Q: The target is the aspartate carbamoyltransferase regulatory subunit from Porphyromonas sp.

Target sequence: MPKVEKGALQVPAICNGSVIDHIPVEKVMQVVQLLGIDKLNYPLTIGQNFKSEKLGRKGLIKVESKHFTQDEVNKLALIAPHIVINVIKDYEVVQKIQAVLPDEIVGIVQCSNPKCISNNEPMASSFNVLDRDNGVLQCKYCNRKIERKEVIIPFHE

Starting binder: RKIKVIKMKGYDVEVYRYTDDEDGEDYIKIIITKKGGSKPVMTIIINVDDDDDSIDIKDFGLNQ

Computed backbone of the complex, before any changes:
């Protein structure tokens, strides 16, 4: 049976929903915003600064009655490389989904080049993923390369 | 356990501090419920040091 990290035991069990685990402690609220769960349409539990064998310290998020598509999960790979979503049904983990950067990222990341056409015209940004493991992206329009730590995901209404 | 109740527009906020018996670690638990509701809309659980009492709920997007 998979070993459950001690931090996961400090958060109440949920019957159905999703557990987002292995979040770097400084990125927890970015995950909440990126998945739109800050709207509180689903009961939300946040664990912060829990001990983690993999990260030293971690955050986690439990969302009741909400399951995410693979596309939604993959956006989390923009934030951090090792985030895992556990799908819970009947109080059991029935699936573990690894966030994986897709080959192309459209309309999510703002290009760091202020002269890029995507920053100056009403169009969606577009990036190719050059290095999935290290999070290296290249803008399709101006060829600017950025790394995961430089990624800006703009807030919008 | 130390209990603090904070009234925000539309929400009741309860704050607890406790030591977990199984791991011996200290935690702050923040429970946010809509007024008139019985089930929390948000719960925040934070592992803290023995002398760390400061938590800013604005860090979790609940600034009213």
């Amino acid at each position: 049976m998979p070993k459950v990290e001690k931090g996961a035991l400090q958060v109440p069990a949920i019957c159905n929903g999703s557990v987002i685990d292995h979040i770097p402690v400084e990125k927890v609220m970015q995950v909440v915003q990126l998945l739109g769960i800050d709207k509180l349409n689903y009961p939300l539990t946040i664990g912060q600064n829990f001990k983690s064998e993999k990260l030293g310290r971690k955050g986690l998020i439990k969302v009741e009655s909400k399951h995410f598509t693979q596309d939604e999960v993959n956006k989390l790979a923009l934030i951090a490389p090792h985030i895992v979503i556990n799908v819970i049904k009947d109080y059991e983990v029935v699936q573990k989904i690894q966030a994986v950067l897709p080959d192309e990222i459209v309309g999510i990341v703002q290009c760091s080049n202020p002269k890029c056409i995507s920053n100056n015209e009403p169009m969606a940004s577009s990036f190719n993923v050059l290095d999935r493991d290290n999070g290296v992206l290249q803008c399709k329009y101006c060829n600017r390369k950025i790394e995961r730590k430089e990624v800006i995901i703009p807030f919008h209404e | 356990r130390k209990i603090k109740v904070i009234k925000m527009k539309g929400y009741d906020v309860e704050v607890y501090r406790y030591t977990d018996d199984e791991d011996g670690e200290d935690y702050i638990k923040i429970i946010i419920t809509k007024k008139g509701g019985s089930k929390p809309v948000m719960t925040i659980i934070i592992n803290v040091d023995d002398d760390d009492d400061s938590i800013d709920i604005k860090d979790f997007g609940l600034n009213q």

Structures and outcomes here are computed, not measured, with each mutation's effect inferred from a model of the interface.

The first binder mutant combines Glu22Asp, Asp23Ala and Glu25Lys. Glu25 forms a salt bridge with target Lys51; the others make little or no contact. Is predicted binding better, worse or the same?

A: Worse. Lys25 puts a positive charge beside target Lys51, probably turning attraction into repulsion. The starting binder remains the template, the best design so far.

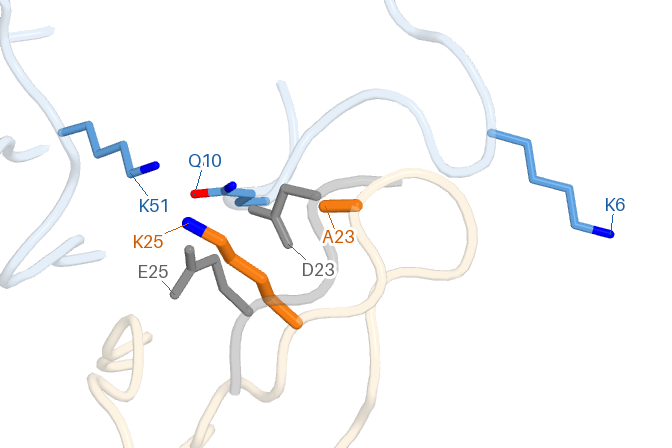
Glu25Lys and Asp23Ala with target Lys6, Gln10 and Lys51, showing old side chains in gray, new ones in orange and target residues in blue. The close-ups each come from a single predicted structure, whose polar contacts are dashed; the text counts only contacts that most of the models share.

Q: Take Glu22Arg, Ile45Phe and Ile46Leu. Glu22 has no steady contact, Ile45 packs against target Val11 and Phe50, and Ile46 against target Gln48. Does predicted affinity rise or fall?

A: Neither, appreciably. Phe45 also reaches target Pro12 and Thr45, and Leu46 keeps the Gln48 contact. These strand positions seem to accept other hydrophobic residues.

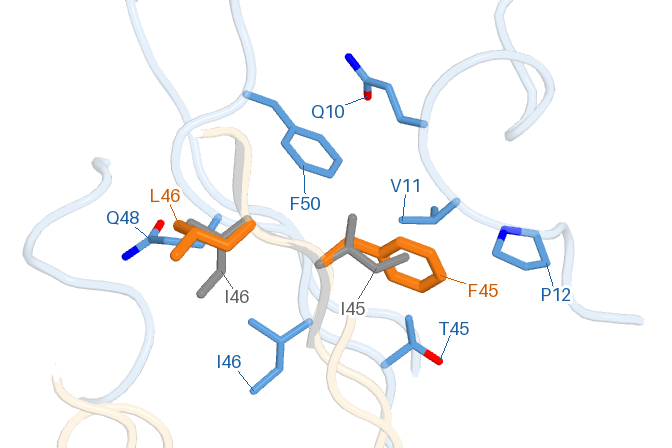
Ile45Phe and Ile46Leu with target Val11, Pro12, Gln48 and Phe50.

Q: What do Ile45Arg, Asp59Thr and Phe60Ala do to the modelled complex? Ile45 also hydrogen-bonds to the target's backbone, Asp59 grazes target Met29, and Phe60 covers target Met29 and Ile46.

A: They weaken it greatly, leaving no reliable binding pose. A charge in one hydrophobic patch and a missing ring at another are both plausible causes.

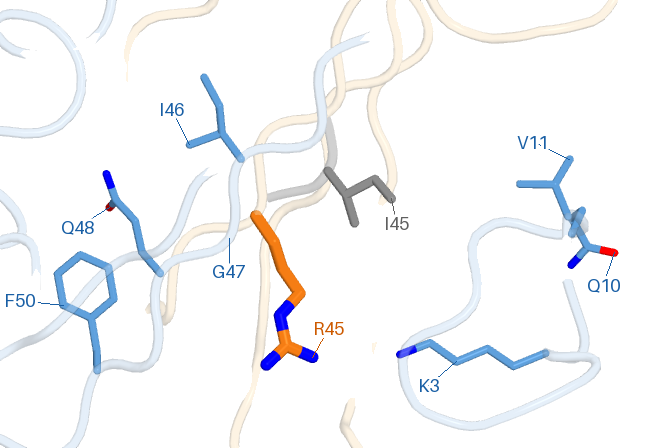
Ile45Arg with target Gln10, Val11 and Phe50.

Q: Do Glu25Tyr and Val41Tyr weaken the predicted interaction? Glu25 pairs with target Lys51, and Val41's backbone bonds to target Leu44.

A: Yes. Tyr25 offers Lys51 a hydrogen bond but no charge. Tyr41 bonds to target Asp38's backbone instead of Leu44's, and binder Met42 loses its packing, suggesting a disturbed strand pairing.

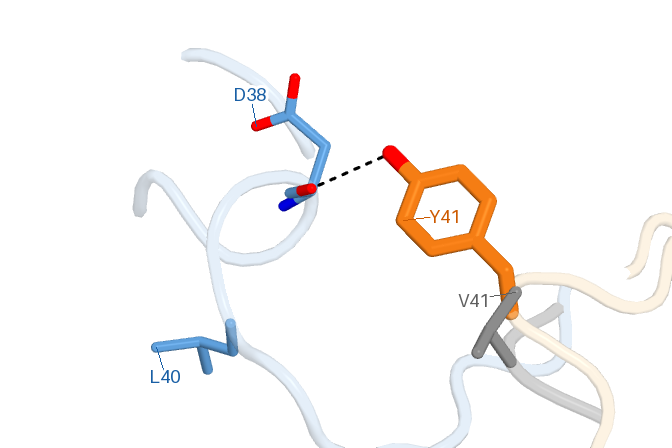
Val41Tyr with target Asp38 and Leu40.

Q: Binder Ile44 rests against target Ile46, binder Ile46 against target Gln48, and Asp59 brushes target Met29. With Ile44Ala, Ile46Asp and Asp59His, would predicted binding strengthen?

A: No, it would weaken. His59 packs against Met29, but Ala44 and Asp46 hardly reach their partners, and the pose shifts. Stripping hydrophobic bulk from the strand is the likely cost.

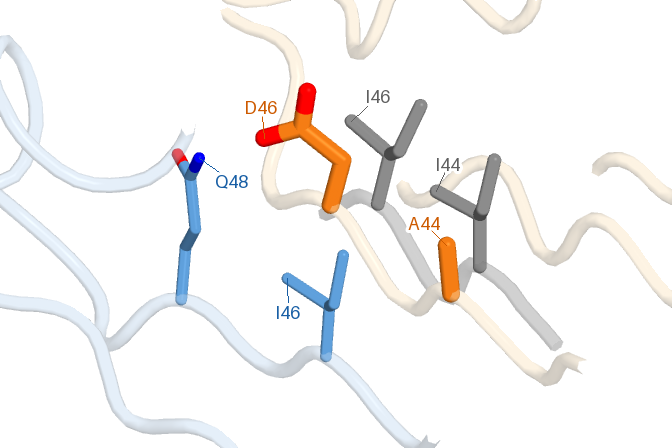
Ile46Asp and Ile44Ala with target Ile46 and Gln48.

Q: Would a mutant with Asn47Val and Phe60Tyr be expected to bind less well? Asn47 lies against target Asn49 and Phe50 and hydrogen-bonds to target Arg57; Phe60 covers target Met29 and Ile46.

A: No, about as well. Val47 keeps the packing and backbone bonds, and Tyr60 keeps Met29 but not Ile46. The Arg57 bond is lost and appears dispensable.

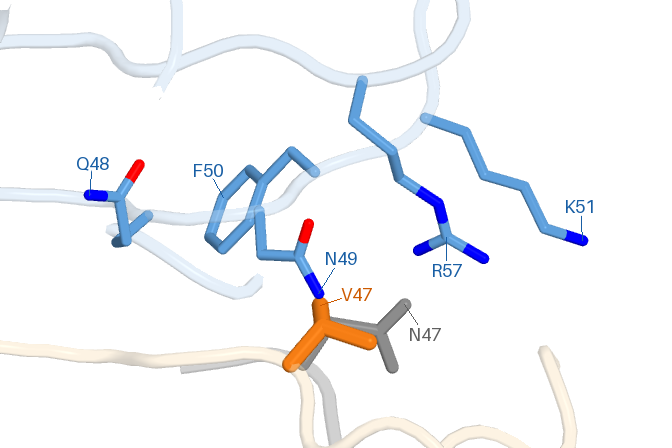
Asn47Val with target Asn49, Phe50 and Arg57.

Q: How does predicted binding compare with Gly10Lys, Asn47Val and Leu62Phe? Gly10 has no steady contact, Asn47 sits as before, and Leu62 skims target Leu40.

A: It is better, and this becomes the template. Phe62 packs against Leu40, and binder Tyr18 gains a hydrogen bond to target Gln10, while Lys10 makes no steady contact. The larger hydrophobic ring and strand-friendly valine may both help, though neither is isolated.

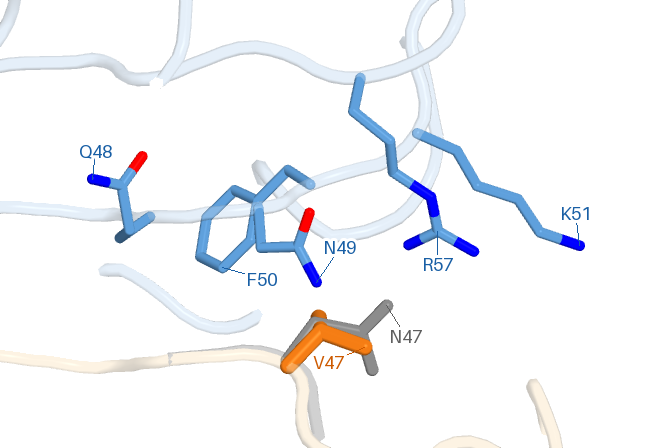
Asn47Val with target Gln48, Asn49, Phe50 and Arg57.

Q: Do Asp20Asn, Val47Asn and Asp49Asn gain or lose predicted affinity? Asp20 hydrogen-bonds to target Gln10, Val47 contacts target Asn49 and Phe50, and Asp49 has no steady partner.

A: They lose it. Asn20 only grazes Gln10, Asn47 misses Phe50, and binder Phe62 leaves target Leu40. The reduced hydrophobic packing may be responsible.

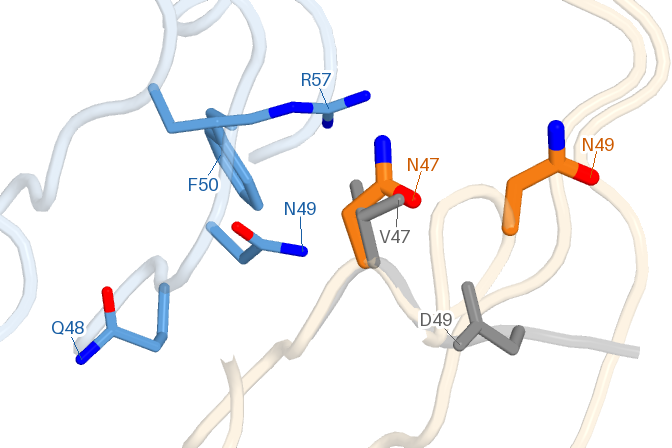
Val47Asn and Asp49Asn with target Asn49, Phe50 and Arg57.

Q: What do Asp20Thr, Tyr27Thr and Ile45Leu do to the complex's predicted strength? All three original residues touch target Gln10, and Ile45 also meets target Val11 and Phe50.

A: Nothing notable. Their Gln10 contacts vanish, but Leu45 holds Val11 and Phe50, which suggests that the hydrophobic patch matters more.

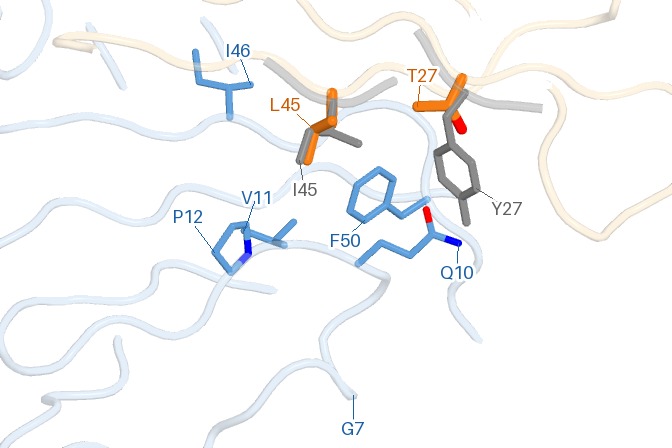
Ile45Leu and Tyr27Thr with target Gln10, Val11 and Phe50.

Q: Lys39 forms a salt bridge with target Glu64, Val41 pairs with target Leu44, and Phe62 contacts target Leu40. Do Lys39His, Val41Ile and Phe62Tyr weaken the modelled interaction?

A: Yes, severely. His39 trades the bridge for contact with target Pro43, Tyr62 leaves Leu40, and the pose shifts. Ile41 keeps its backbone bond, but binder Met42 and Phe60 lose hydrophobic contacts, a likely part of the cost.

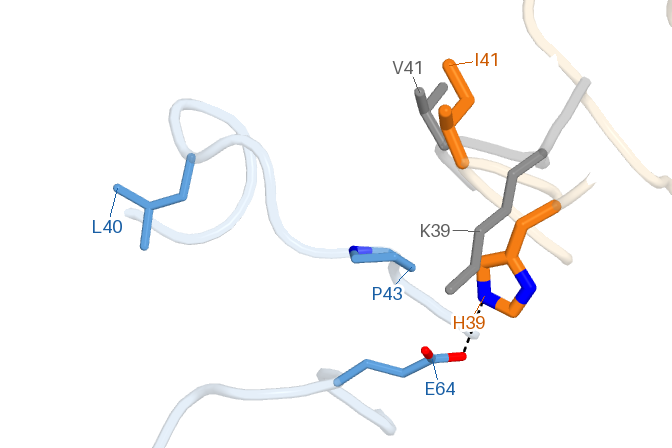
Val41Ile and Lys39His with target Leu40, Pro43 and Glu64.

Q: Would Met42Tyr with Ile45Leu strengthen predicted binding? Met42 nestles against target Leu40, Leu44 and Ile46, and Ile45 against target Gln10, Val11 and Phe50.

A: No, it would weaken sharply. Both replacements keep those partners, though binder Ile44 loses target Ile46, so the contacts explain little. Since Leu45 was tolerated earlier, bulky Tyr42 is the likelier cause.

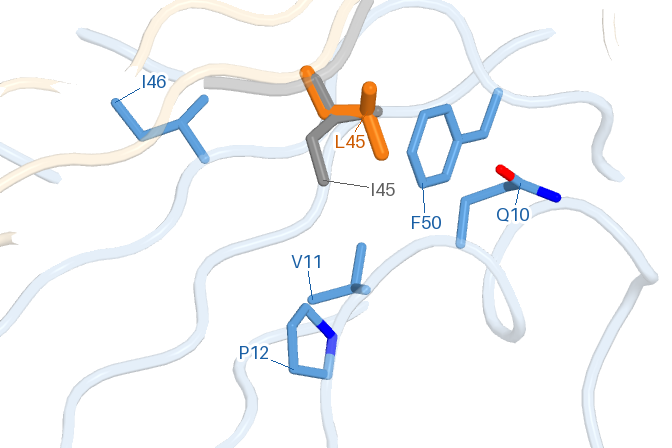
Ile45Leu with target Gln10, Val11 and Phe50.

Q: Would a mutant with Ile44Leu, Asp59Asn and Phe60Met bind less well in the model? Ile44 contacts target Ile46, while Asp59 brushes target Met29 and Phe60 packs against it.

A: Yes, less well. Leu44 keeps its contact, but Asn59 and Met60 move from Met29 toward target Gln48, and binder Met42 and Phe62 lose packing. A ring at 60 may help seat this region.

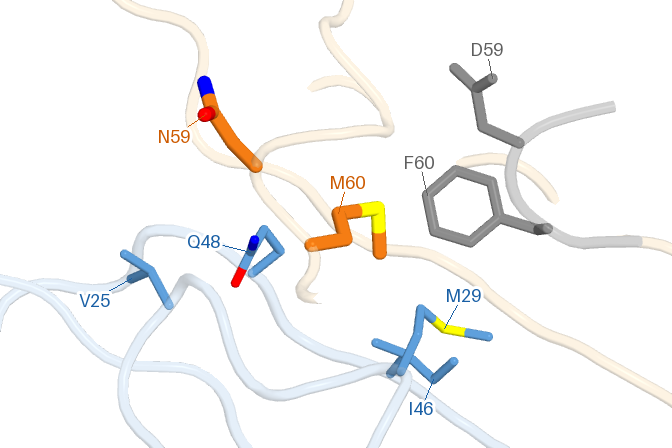
Phe60Met and Asp59Asn with target Met29, Ile46 and Gln48, the old binder laid onto the new pose.

Q: Is predicted binding better, worse or the same with Tyr27Trp, Pro40Leu and Phe62Leu? Tyr27 leans on target Gln10, Pro40 skims target Pro43, and Phe62 contacts target Leu40.

A: Far worse. Positions 27 and 40 keep their partners, but Leu62 has no steady contact, and hydrogen bonds to target Gln10 and the bridge to target Glu64 disappear. Losing Phe62's ring plausibly contributes.

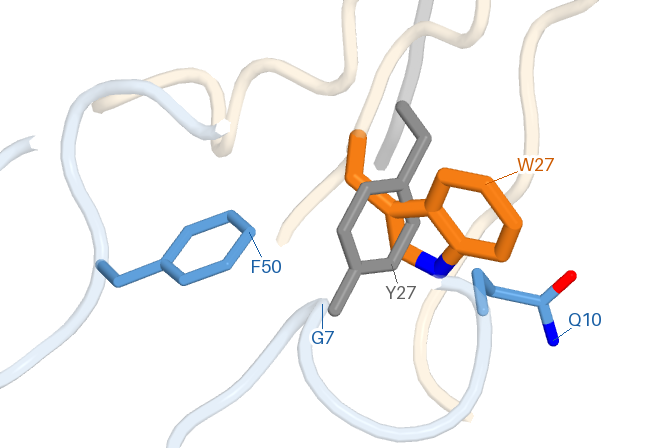
Tyr27Trp with target Gly7, Gln10 and Phe50.

Q: Do Asp23Ser, Lys39Glu and Pro40Val raise or lower predicted affinity? Asp23 grazes target Lys6 and Gly7, Lys39 pairs with target Glu64, and Pro40 skims target Pro43.

A: Neither; it is about unchanged. Val40 still skims Pro43, while Ser23 and Glu39 have no steady partners. The Glu64 salt bridge seems optional.

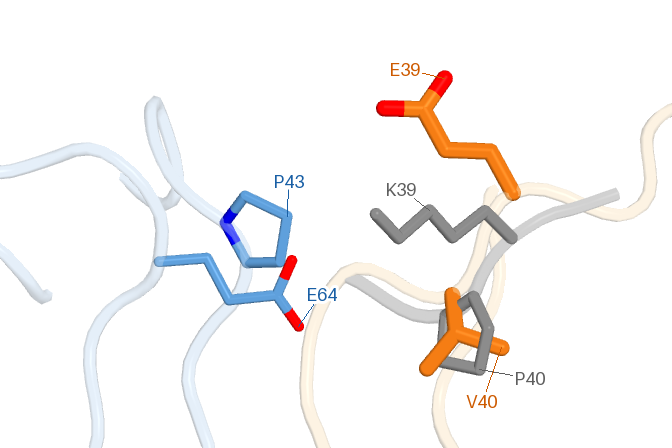
Lys39Glu and Pro40Val with target Pro43 and Glu64.

Q: What do Asp52Asn, Ile57Leu and Phe60Tyr do to the modelled complex? Of these loop residues, only Phe60 has a steady contact, with target Met29.

A: They strengthen it, giving a new template. Asn52 packs against target Asn49, binder Asp49 hydrogen-bonds to it, and Tyr60 covers target Met29 and Ile46; Leu57 stays out of contact. Phe60Tyr brought no gain in an earlier combination, so the Asn49 contacts may matter.

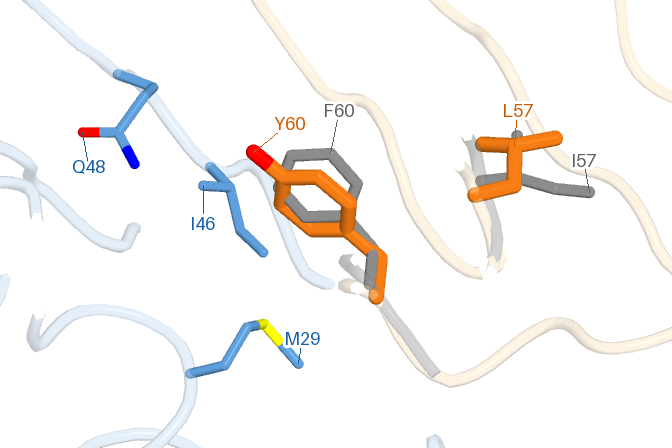
Phe60Tyr and Ile57Leu with target Met29, Ile46 and Gln48.

Q: Do Arg1Gly and Ile28Leu weaken the predicted interaction? Both positions lie in strands, without steady target contact.

A: No, it tightens, and this mutant becomes the template. Neither new residue contacts the target, though binder Ile44 now packs against target Ile46. Any benefit is presumably indirect.

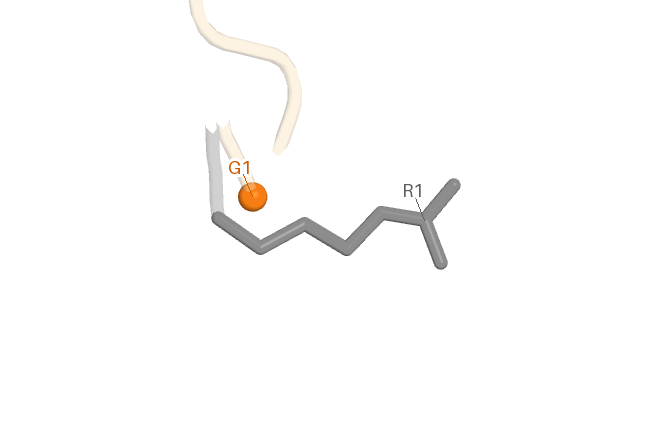
Arg1Gly, with no target residue close enough to draw.

Q: Would Val47Gly with Tyr60Phe strengthen predicted binding? Val47 rests against target Asn49 and Phe50, and Tyr60 against target Met29 and Ile46.

A: No, it would weaken. Phe60 keeps both partners, whereas Gly47 retains only backbone bonds. Glycine's lost packing and poor strand propensity are likely reasons.

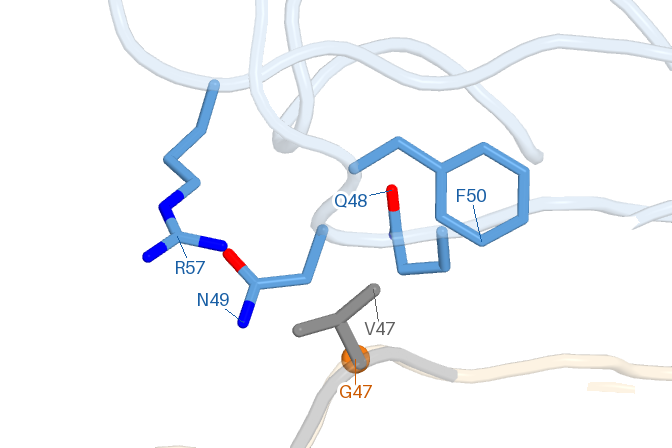
Val47Gly with target Gln48, Asn49 and Phe50.

Q: Would Asp23Ser, Lys39Asp and Met42Phe be expected to bind less well? Asp23 brushes target Lys6 and Gln10, Lys39 contacts target Pro43 and Glu64, and Met42 meets target Leu44 and Ile46.

A: Yes. Ser23 and Asp39 lose their contacts, and hydrogen bonds to Gln10 go, while Phe42 adds target Leu40. Similar changes at 23 and 39 were tolerated before, so a ring at 42 again looks suspect.

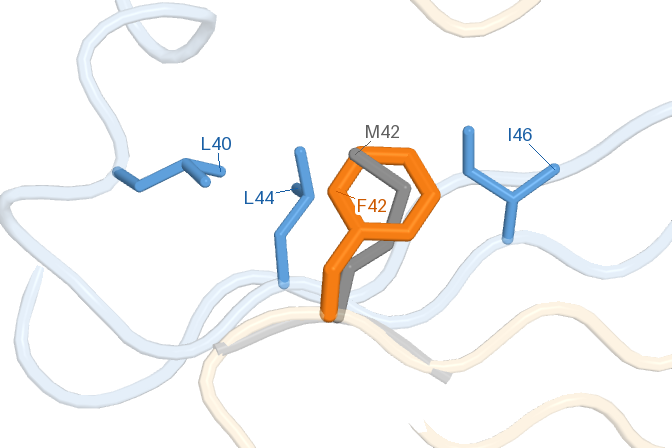
Met42Phe with target Leu40, Leu44 and Ile46.

Q: Which design is best overall?

A: The template carrying Arg1Gly, Gly10Lys, Ile28Leu, Asn47Val, Asp52Asn, Ile57Leu, Phe60Tyr and Leu62Phe. It is predicted to bind far better than the start, with a confidently modelled interface.

Final binder: GKIKVIKMKKYDVEVYRYTDDEDGEDYLKIIITKKGGSKPVMTIIIVVDDDNDSIDLKDYGFNQ

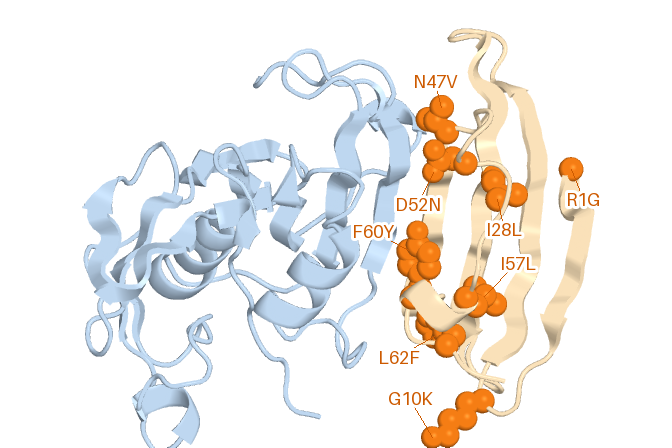
The final complex, with the target pale blue, the binder pale orange and side chains that differ from the start as orange spheres.

Q: What does this target want from a binder?

A: The predictions favor a binder strand, residues 41 to 47, paired backbone to backbone with the target's strand from Leu44 to Gln48. Its side chains are best kept hydrophobic: methionine at 42 and isoleucine at 44 against target Ile46, isoleucine or a similarly nonpolar residue at 45 against target Val11 and Phe50, isoleucine or leucine at 46, and valine at 47.

In the binder's loops, they favor an aromatic ring at 60 over target Met29, phenylalanine at 62 against target Leu40, and perhaps asparagine at 52 beside target Asn49. Binder Glu25 suits target Lys51, while contacts with target Gln10, Arg57 and Glu64 appear negotiable.

Since mutations came in groups, the warnings are inferences, but the predictions argue against lysine at 25, rings at 41 or 42, charges at 45 or 46, very small residues at 44 or 47, and removing the rings at 60 and 62.